# Mutating an antibody Fv against a YgiT-type zinc finger protein

The starting design was an antibody Fv modelled against a YgiT-type zinc finger protein from Chloroflexota. Its heavy chain sat mainly along an acidic helix, and its light chain covered a neighbouring hydrophobic patch.

Target: MNEHVCRTCGGPLEAQRVTRLQQYAGHWYLIENVPALVCRQCGEQYFTPDAHDLVVDLVSGGGEPVRTEMVAVYDAERSST

Starting design: VH: QVQLQQSRAELARPGASVKMSCKASGYTFTSLLIQWVKQRPGQALEWIGYILTRSGITKNNQKFKDKATLTADKSSSTAYMQLSSLTSDDSAVYYCARNTEYDSYWGQGTTLTVSS VL: DIVLTQSPAILSVTPGDSVSLSCRASQSIILFLHWYQQRSHESPRLLITYALSRLSGIPSRFSGNGSGTDFTLNINSVETEDFGMYFCQQKKEYPYTFGGGTKLEIK

The two are predicted to dock like this:
Amino acid sequence: MNEHVCRTCGGPLEAQRVTRLQQYAGHWYLIENVPALVCRQCGEQYFTPDAHDLVVDLVSGGGEPVRTEMVAVYDAERSST
Amino acid sequence: QVQLQQSRAELARPGASVKMSCKASGYTFTSLLIQWVKQRPGQALEWIGYILTRSGITKNNQKFKDKATLTADKSSSTAYMQLSSLTSDDSAVYYCARNTEYDSYWGQGTTLTVSS
Amino acid sequence: DIVLTQSPAILSVTPGDSVSLSCRASQSIILFLHWYQQRSHESPRLLITYALSRLSGIPSRFSGNGSGTDFTLNINSVETEDFGMYFCQQKKEYPYTFGGGTKLEIK
Repeated sequence: MNEHVCRTCGGPLEAQRVTRLQQYAGHWYLIENVPALVCRQCGEQYFTPDAHDLVVDLVSGGGEPVRTEMVAVYDAERSST
Repeated sequence: QVQLQQSRAELARPGASVKMSCKASGYTFTSLLIQWVKQRPGQALEWIGYILTRSGITKNNQKFKDKATLTADKSSSTAYMQLSSLTSDDSAVYYCARNTEYDSYWGQGTTLTVSS
Repeated sequence: DIVLTQSPAILSVTPGDSVSLSCRASQSIILFLHWYQQRSHESPRLLITYALSRLSGIPSRFSGNGSGTDFTLNINSVETEDFGMYFCQQKKEYPYTFGGGTKLEIK
């Protein structure tokens, strides 16, 4: 009766690999291929505790990044000049 | 080929300690966690905990907090579990495993017999 | 701790029968349930992740169903290699508890 039900919107959940955006020690990281349950209706994501621990371990323990990316930063209170 | 090779069967007396090994090959040891599971004869599996092999950080089942100590040695690609203050309830087969949602590799198990 | 209750404890069938093994959680675990097979004298083998997703190399006669608290492992047309123990495990929260198991045995 509650099969595949998202806690946010009631939609169905599906196992996927996702990219997580993780902040650690004042820096931002992207972690690709993290296992998750994802709601097909609203996009809400659910993770196991060990998936979270692994993400934190990668960014905190000095794991070697596979690449780095340039990120544009905008300030909503500013007009471009 | 991925392989987890566990150490030989152990025979111990009550009150002693033992340290088991789980040697990994065929993949990058530091890229995933190693979990440990207990199984007494004819009984269900019990989750002991896991170790993040790159950092040495562990997560332990509270039931085993003072019983099992998990460590890893990156230079030998080997995870270890030490069991302390042994009792007959510790007699079991102990497995190490590395699982993802795409594959599952288990060691062959190490049998511990604690006899008084 | 989340308790997983498996039923039946023993299921006696002949090859070719279709069976359903039940796993019930003491509280909702959403889809964070995994199914393992353990043949006699072997290490456990992971069959199904997230209640529904069959691992690569697992025969299609195995399928998982359910969510929340009630889960089922189905085996269509049991083969002689399928006899053994089946365990469920939850990974919703620590500790990652297992069910008590169902023994699938030849009638």

Numbering is sequential along each chain and follows no antibody scheme. Heavy-chain CDR-H2 faced the target's helical Asp50, Asp53 and Asp57, while CDR-H3 reached target Arg17. Light-chain Leu31, Phe32 and Tyr50 surrounded target Leu37, and CDR-L3 met target Pro49 and Asp50.

All structures and binding changes here were computed, not measured. Each trial was built on and compared with the reference, meaning the best design up to that point.

## Trial 1: heavy-chain R54V

The short version for R54V: likely no change in binding. In CDR-H2, Arg54 had formed a salt bridge with target Asp57 and hydrogen bonds to the backbone of Asp57 and Gly61. Valine merely rested against target Gly62. Those polar contacts apparently added little net benefit, perhaps because water competed for them. The reference kept arginine.

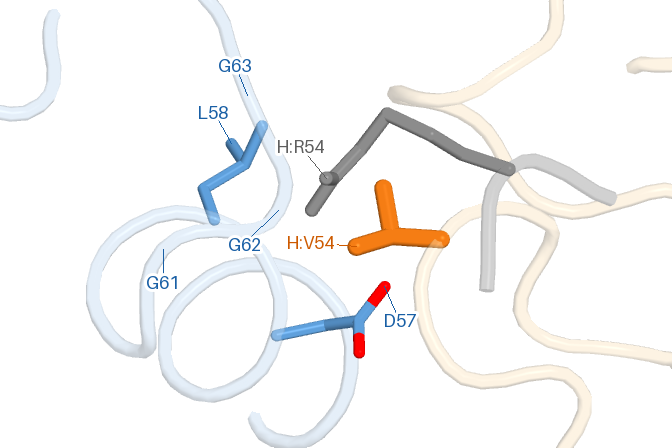
Heavy-chain R54V, with the old side chain gray, the new one orange, and target residues including Asp57, Gly61 and Gly62 blue. Throughout, dashed lines are the polar contacts of just the one model drawn; the text goes by what most predictions agree on, which may be fewer bonds.

## Trial 2: heavy-chain E101Y and light-chain K92A

With E101Y and K92A, engagement with the target was predicted to be preserved. Heavy-chain Tyr101 in CDR-H3 still lay against target Arg17 and Pro35, but lacked glutamate's salt bridge to Arg17. Light-chain position 92 only grazed target Pro49 with either side chain. Neither mutation was kept.

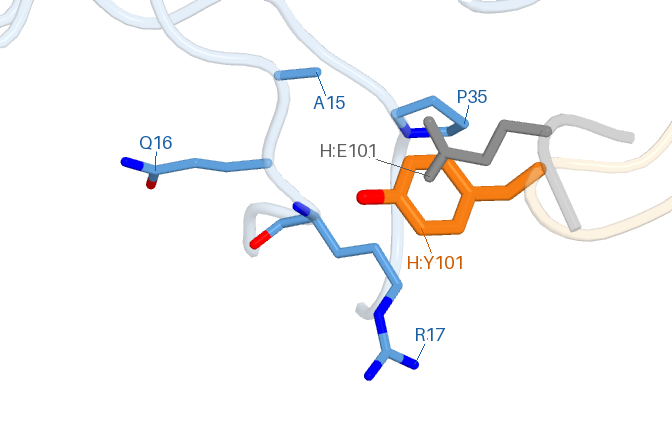
Heavy-chain E101Y with target Ala15, Gln16, Arg17 and Pro35.

## Trial 3: heavy-chain Y102D and D103E, light-chain Y94V

The predicted consequence of Y102D, D103E and Y94V was strengthened binding. Heavy-chain Asp102 replaced tyrosine's packing and hydrogen bond to target Arg17 with a salt bridge, while position 103 had no lasting contact either way. In CDR-L3, Val94 stayed on target Pro49 but gave up tyrosine's hydrogen bonds to Asp53 and the Asp50 backbone.

Heavy-chain Tyr50 gained contacts with those same two aspartates, and heavy-chain Ser31 bonded to target Asp57. A closer fit along the helix may have helped, though no single mutation could be credited. All three entered the reference.

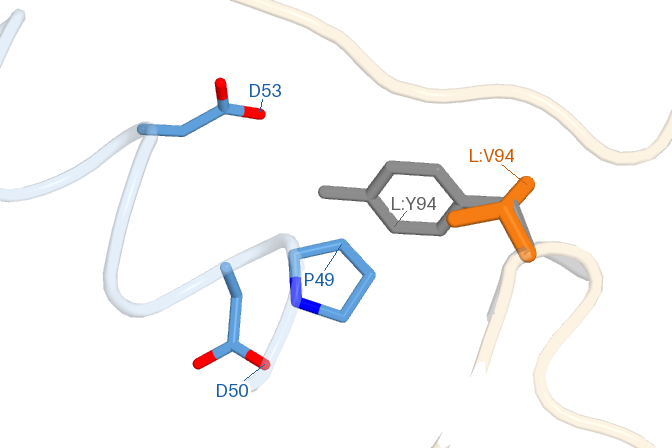
Light-chain Y94V with target Pro49, Asp50 and Asp53.

## Trial 4: light-chain F32Y and Y96L

In short, F32Y with Y96L likely meant much worse binding. Tyr32 in CDR-L1 added a hydrogen bond to the backbone of target Tyr46 but lost contact with Phe47. In CDR-L3, Tyr96 had covered target Pro49 and Asp50 and hydrogen-bonded to the latter's side chain and backbone, whereas leucine made no consistent contact. That loss seemed the likelier cause, although it was not tested alone. Both mutations were dropped.

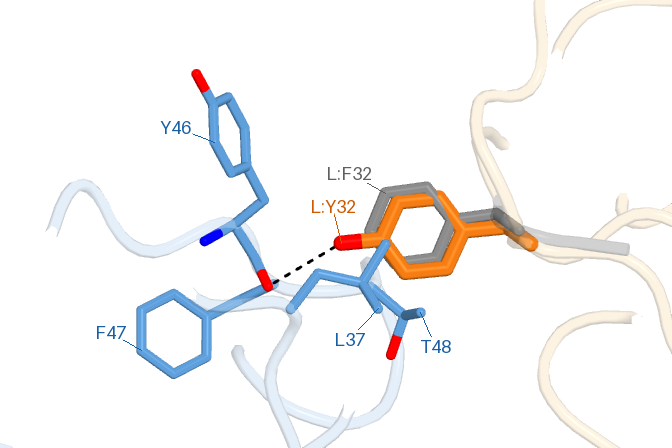
Light-chain F32Y with target Leu37, Tyr46, Phe47 and Thr48.

## Trial 5: heavy-chain T30V

Once the binder took on T30V, its predicted engagement was enhanced. Thr30 in CDR-H1 had only brushed target Leu58, and valine had no stable target contact, so the contacts did not explain the gain. Val30 was carried forward.

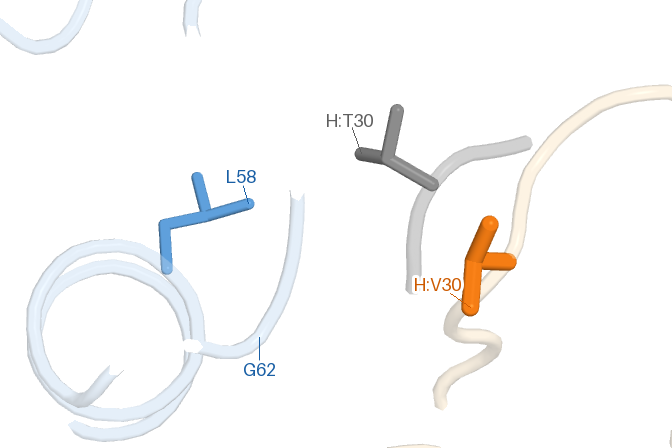
Heavy-chain T30V with target Leu58 and Gly62.

## Trial 6: heavy-chain S55R and light-chain L52K

The computed consequence of S55R and L52K was preserved binding. Heavy-chain Arg55 exchanged serine's hydrogen bonds to target Asp57 for bonds to Ser60, while its CDR-H2 neighbours lost some packing on the helix. In CDR-L2, Lys52 traded leucine's contact with target Asn2 for a salt bridge to Glu3. Gains and losses may have cancelled, and the reference stood.

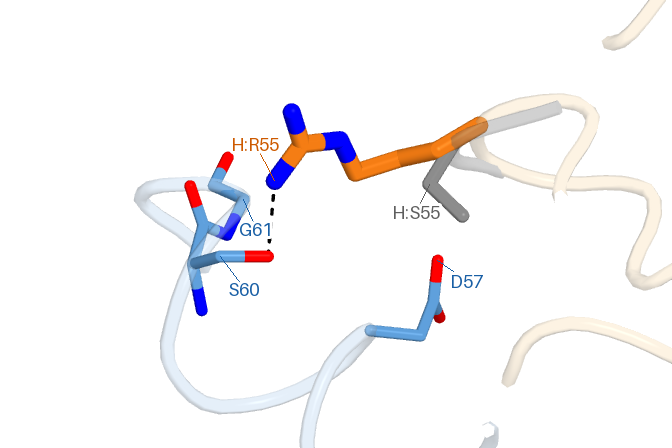
Heavy-chain S55R with target Asp57, Ser60 and Gly61.

## Trial 7: light-chain L31F

The short version for L31F: likely far worse binding. Leu31 in CDR-L1 had nestled against target Val5, Leu13 and Leu37. Phenylalanine kept the last two but met His4 instead of Val5, and CDR-L2 also picked up contacts with target His4. The larger ring may have displaced the target's N-terminal loop, though the contacts did not clearly account for so large a drop. Leucine stayed.

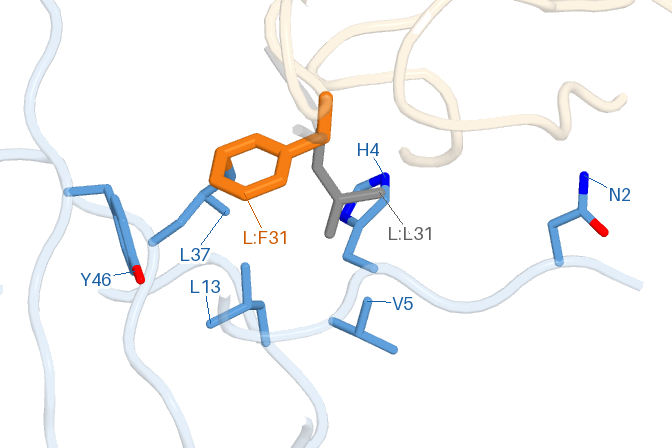
Light-chain L31F with target residues including His4, Val5, Leu13 and Leu37.

## Trial 8: heavy-chain Y50S

With Y50S, engagement was predicted to be severely impaired. This CDR-H2 tyrosine had packed against target Asp50 and Asp53, hydrogen-bonding to both. Serine hardly reached Asp50, and heavy-chain Ser55 and Ile57 lost contacts farther along the helix. A hydroxyl alone was apparently not enough without the ring's reach and packing surface. The reference retained tyrosine.

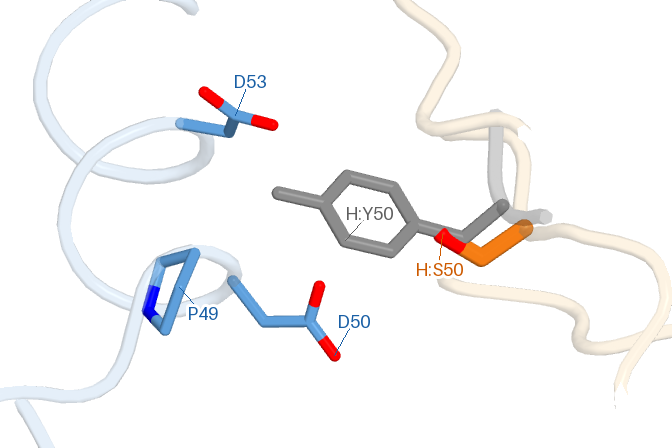
Heavy-chain Y50S with target Pro49, Asp50 and Asp53.

## Trial 9: heavy-chain L33Y, light-chain Y50F and Y96R

The expected consequence of L33Y, Y50F and Y96R was greatly weakened binding. The complex could not be placed reliably, leaving the new contacts unknown. Previously, heavy-chain Leu33 and light-chain Tyr96 had both touched target Asp50, while light-chain Tyr50 lay on target Ala15 and Leu37. Changing two partners of Asp50 may have disrupted that site despite arginine's complementary charge. None of the three was kept.

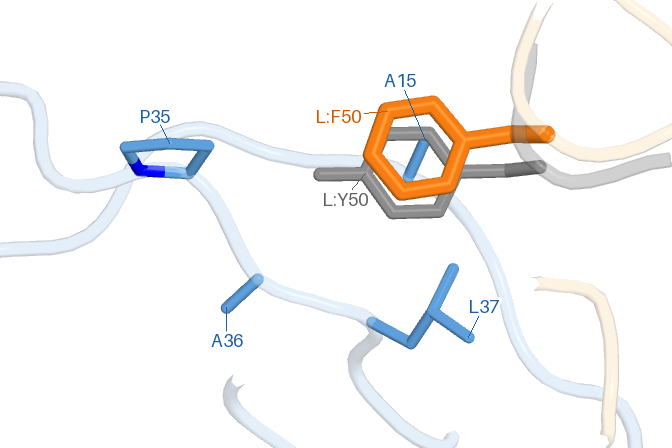
Light-chain Y50F with target Ala15, Pro35, Ala36 and Leu37.

## Trial 10: heavy-chain T100L and light-chain K92D

In brief, T100L with K92D likely gave better binding. In the reference, light-chain Lys92 sat near target Arg7, positive against positive. Aspartate turned that pairing into a salt bridge, and light-chain Ser28 gained a backbone hydrogen bond to the same arginine, although heavy-chain Asp102 lost its bridge to target Arg17.

Heavy-chain position 100 had no persistent contact before or after. Charge reversal was thus the more visible explanation, but an indirect effect of leucine remained possible. Both mutations joined the reference.

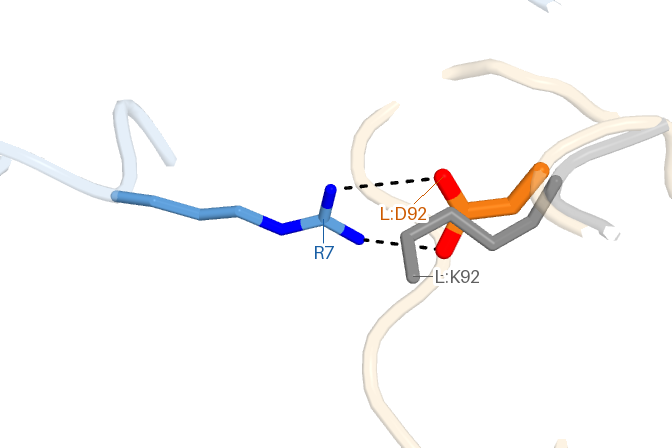
Light-chain K92D with target Arg7.

## Trial 11: light-chain K91S

When the binder took on K91S, its modelled engagement was preserved. Lys91 in CDR-L3 had only skimmed target Thr48, Pro49 and Asp50, and serine still skimmed the first two. There was seemingly little to lose, and the reference was unchanged.

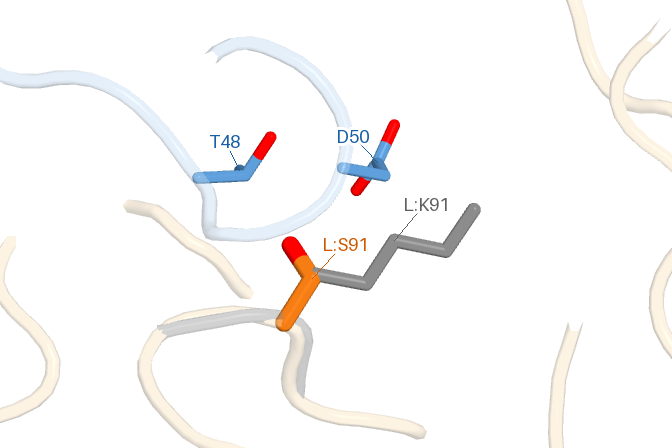
Light-chain K91S with target Thr48 and Asp50.

## Trial 12: heavy-chain R54K and I57L, light-chain D92V

The predicted result of R54K, I57L and D92V was much weaker binding. Heavy-chain Lys54 found new hydrogen bonds to the target backbone but lacked arginine's salt bridge to Asp57. Heavy-chain Ile57 had spanned target Asp53, Val56 and Asp57, whereas leucine reached only Asp53. Light-chain Val92 forfeited the bridge to target Arg7.

Since position 54 had tolerated valine earlier, the other two mutations were stronger suspects, though neither was isolated. All three were discarded.

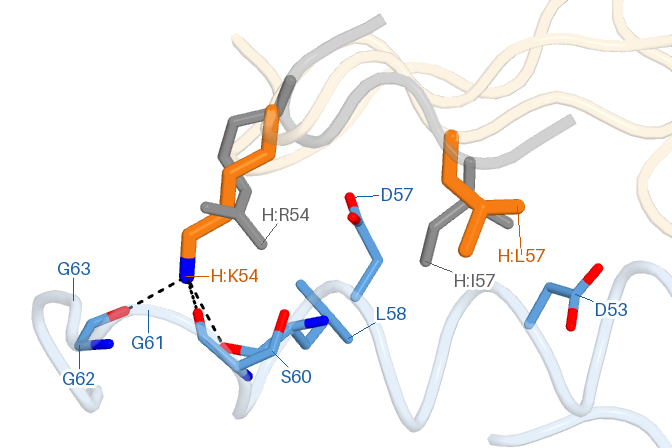
Heavy-chain R54K and I57L with target residues including Asp53, Asp57, Leu58 and Gly61.

## Trial 13: heavy-chain I57Y and light-chain Y50F

The short version for I57Y with Y50F: likely much worse binding. Like leucine before it, heavy-chain Tyr57 touched only target Asp53, and heavy-chain Ser55 again lost contacts with target Asp57. Light-chain Phe50 retained tyrosine's packing on target Ala15 and Leu37. This suggested that isoleucine's branched shape suited the helix, though a cost from the missing light-chain hydroxyl could not be excluded. The reference stood.

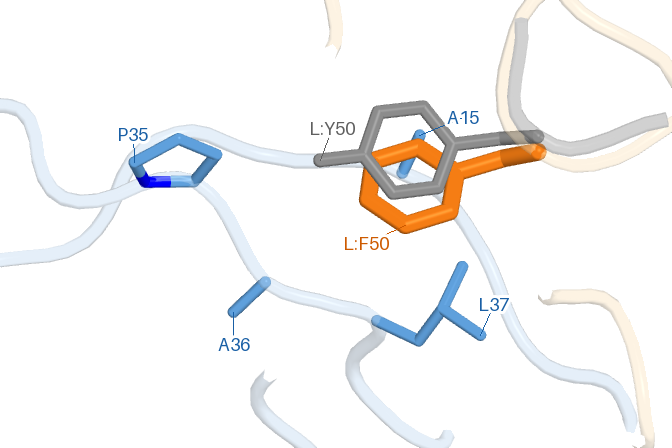
Light-chain Y50F with target Ala15, Pro35, Ala36 and Leu37.

## Trial 14: light-chain Y50H, L52Y and E93K

With Y50H, L52Y and E93K, engagement was expected to be badly impaired. In CDR-L2, His50 still lay on target Ala15 and Leu37, and Tyr52 packed against target Asn2 where leucine had grazed Glu3. In CDR-L3, Glu93 had scarcely met target Pro49, but lysine brought a positive charge near target Arg7. Repulsion there, or a more polar ring on the hydrophobic patch, could have been responsible. None was carried forward.

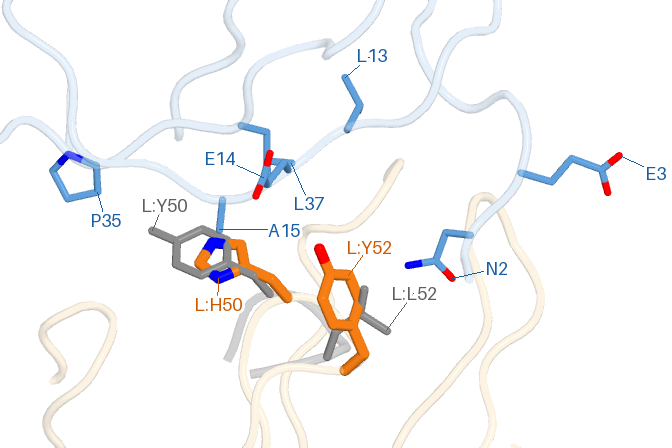
Light-chain Y50H and L52Y with target residues including Asn2, Glu3, Ala15 and Leu37.

## Trial 15: light-chain R54L and K91S

The modelled consequence of R54L and K91S was preserved binding. Position 54 in CDR-L2 had no regular target contact as either residue, and light-chain Ser91 again kept only glancing contacts with target Thr48 and Pro49. Both positions looked peripheral, and neither mutation was adopted.

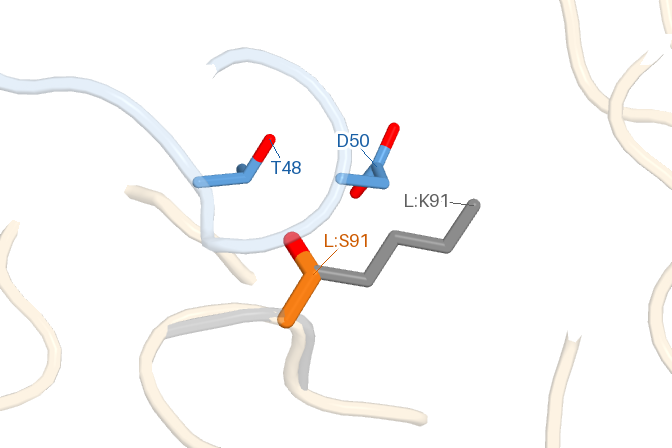
Light-chain K91S with target Thr48 and Asp50.

## Trial 16: heavy-chain E101A

In short, E101A likely left binding unchanged. Alanine lost the salt bridge to target Arg17 and settled against Pro35, while heavy-chain Gln35 and light-chain Lys91 gained polar contacts with target Asp50. As with E101Y, the bridge appeared dispensable or easily compensated. The reference kept glutamate.

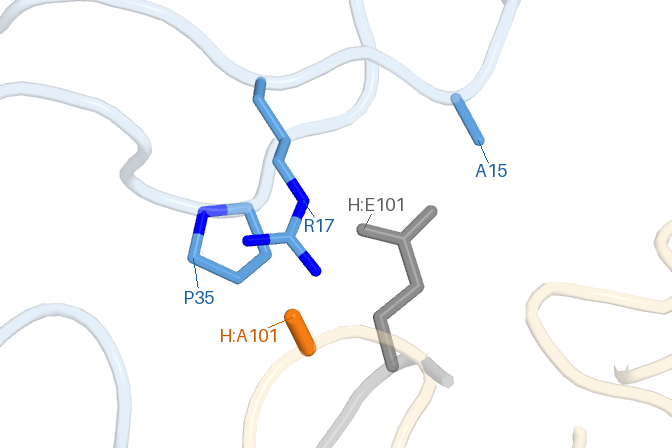
Heavy-chain E101A with target Ala15, Arg17 and Pro35.

## The final design and what the target wants

The best design was the reference from trial 10, predicted to bind far better than the start, with a confidently modelled interface. It carried heavy-chain T30V, T100L, Y102D and D103E, plus light-chain K92D and Y94V.

Final design: VH: QVQLQQSRAELARPGASVKMSCKASGYTFVSLLIQWVKQRPGQALEWIGYILTRSGITKNNQKFKDKATLTADKSSSTAYMQLSSLTSDDSAVYYCARNLEDESYWGQGTTLTVSS VL: DIVLTQSPAILSVTPGDSVSLSCRASQSIILFLHWYQQRSHESPRLLITYALSRLSGIPSRFSGNGSGTDFTLNINSVETEDFGMYFCQQKDEVPYTFGGGTKLEIK

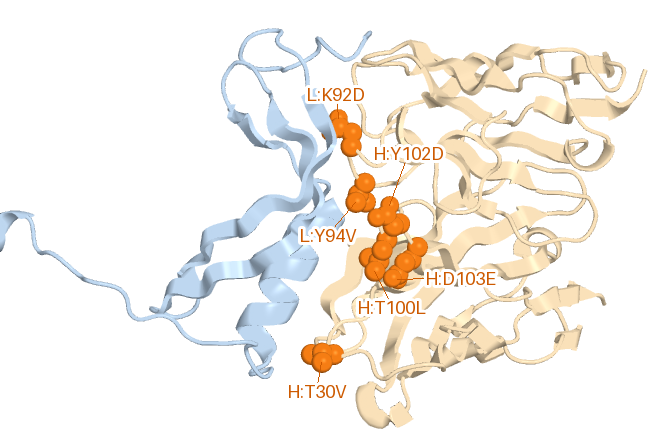
The whole final complex, with the target pale blue, the binder pale orange and the mutated side chains as orange spheres.

Along the target helix from Pro49 to Asp57, the predictions favored tyrosines that both packed and hydrogen-bonded, at heavy-chain 50 and light-chain 96, supported by heavy-chain Leu33 and Ile57. Around target Leu37, they favored leucine at light-chain 31 beside the aromatic Phe32 and Tyr50. Near target Arg7, they favored an acidic side chain at light-chain 92. Only the preferences at heavy-chain 50 and light-chain 31 among these came from single mutations. Valine at heavy-chain 30 was also favored on its own, for no visible reason.

Salt bridges did not all count equally: those from heavy-chain 54 and 101 could be removed with little predicted effect. The predictions argued most directly against shrinking heavy-chain Tyr50 or enlarging light-chain Leu31. More tentatively, they argued against replacing light-chain Tyr96, light-chain Tyr50 or heavy-chain Ile57, and against placing positive charge beside target Arg7.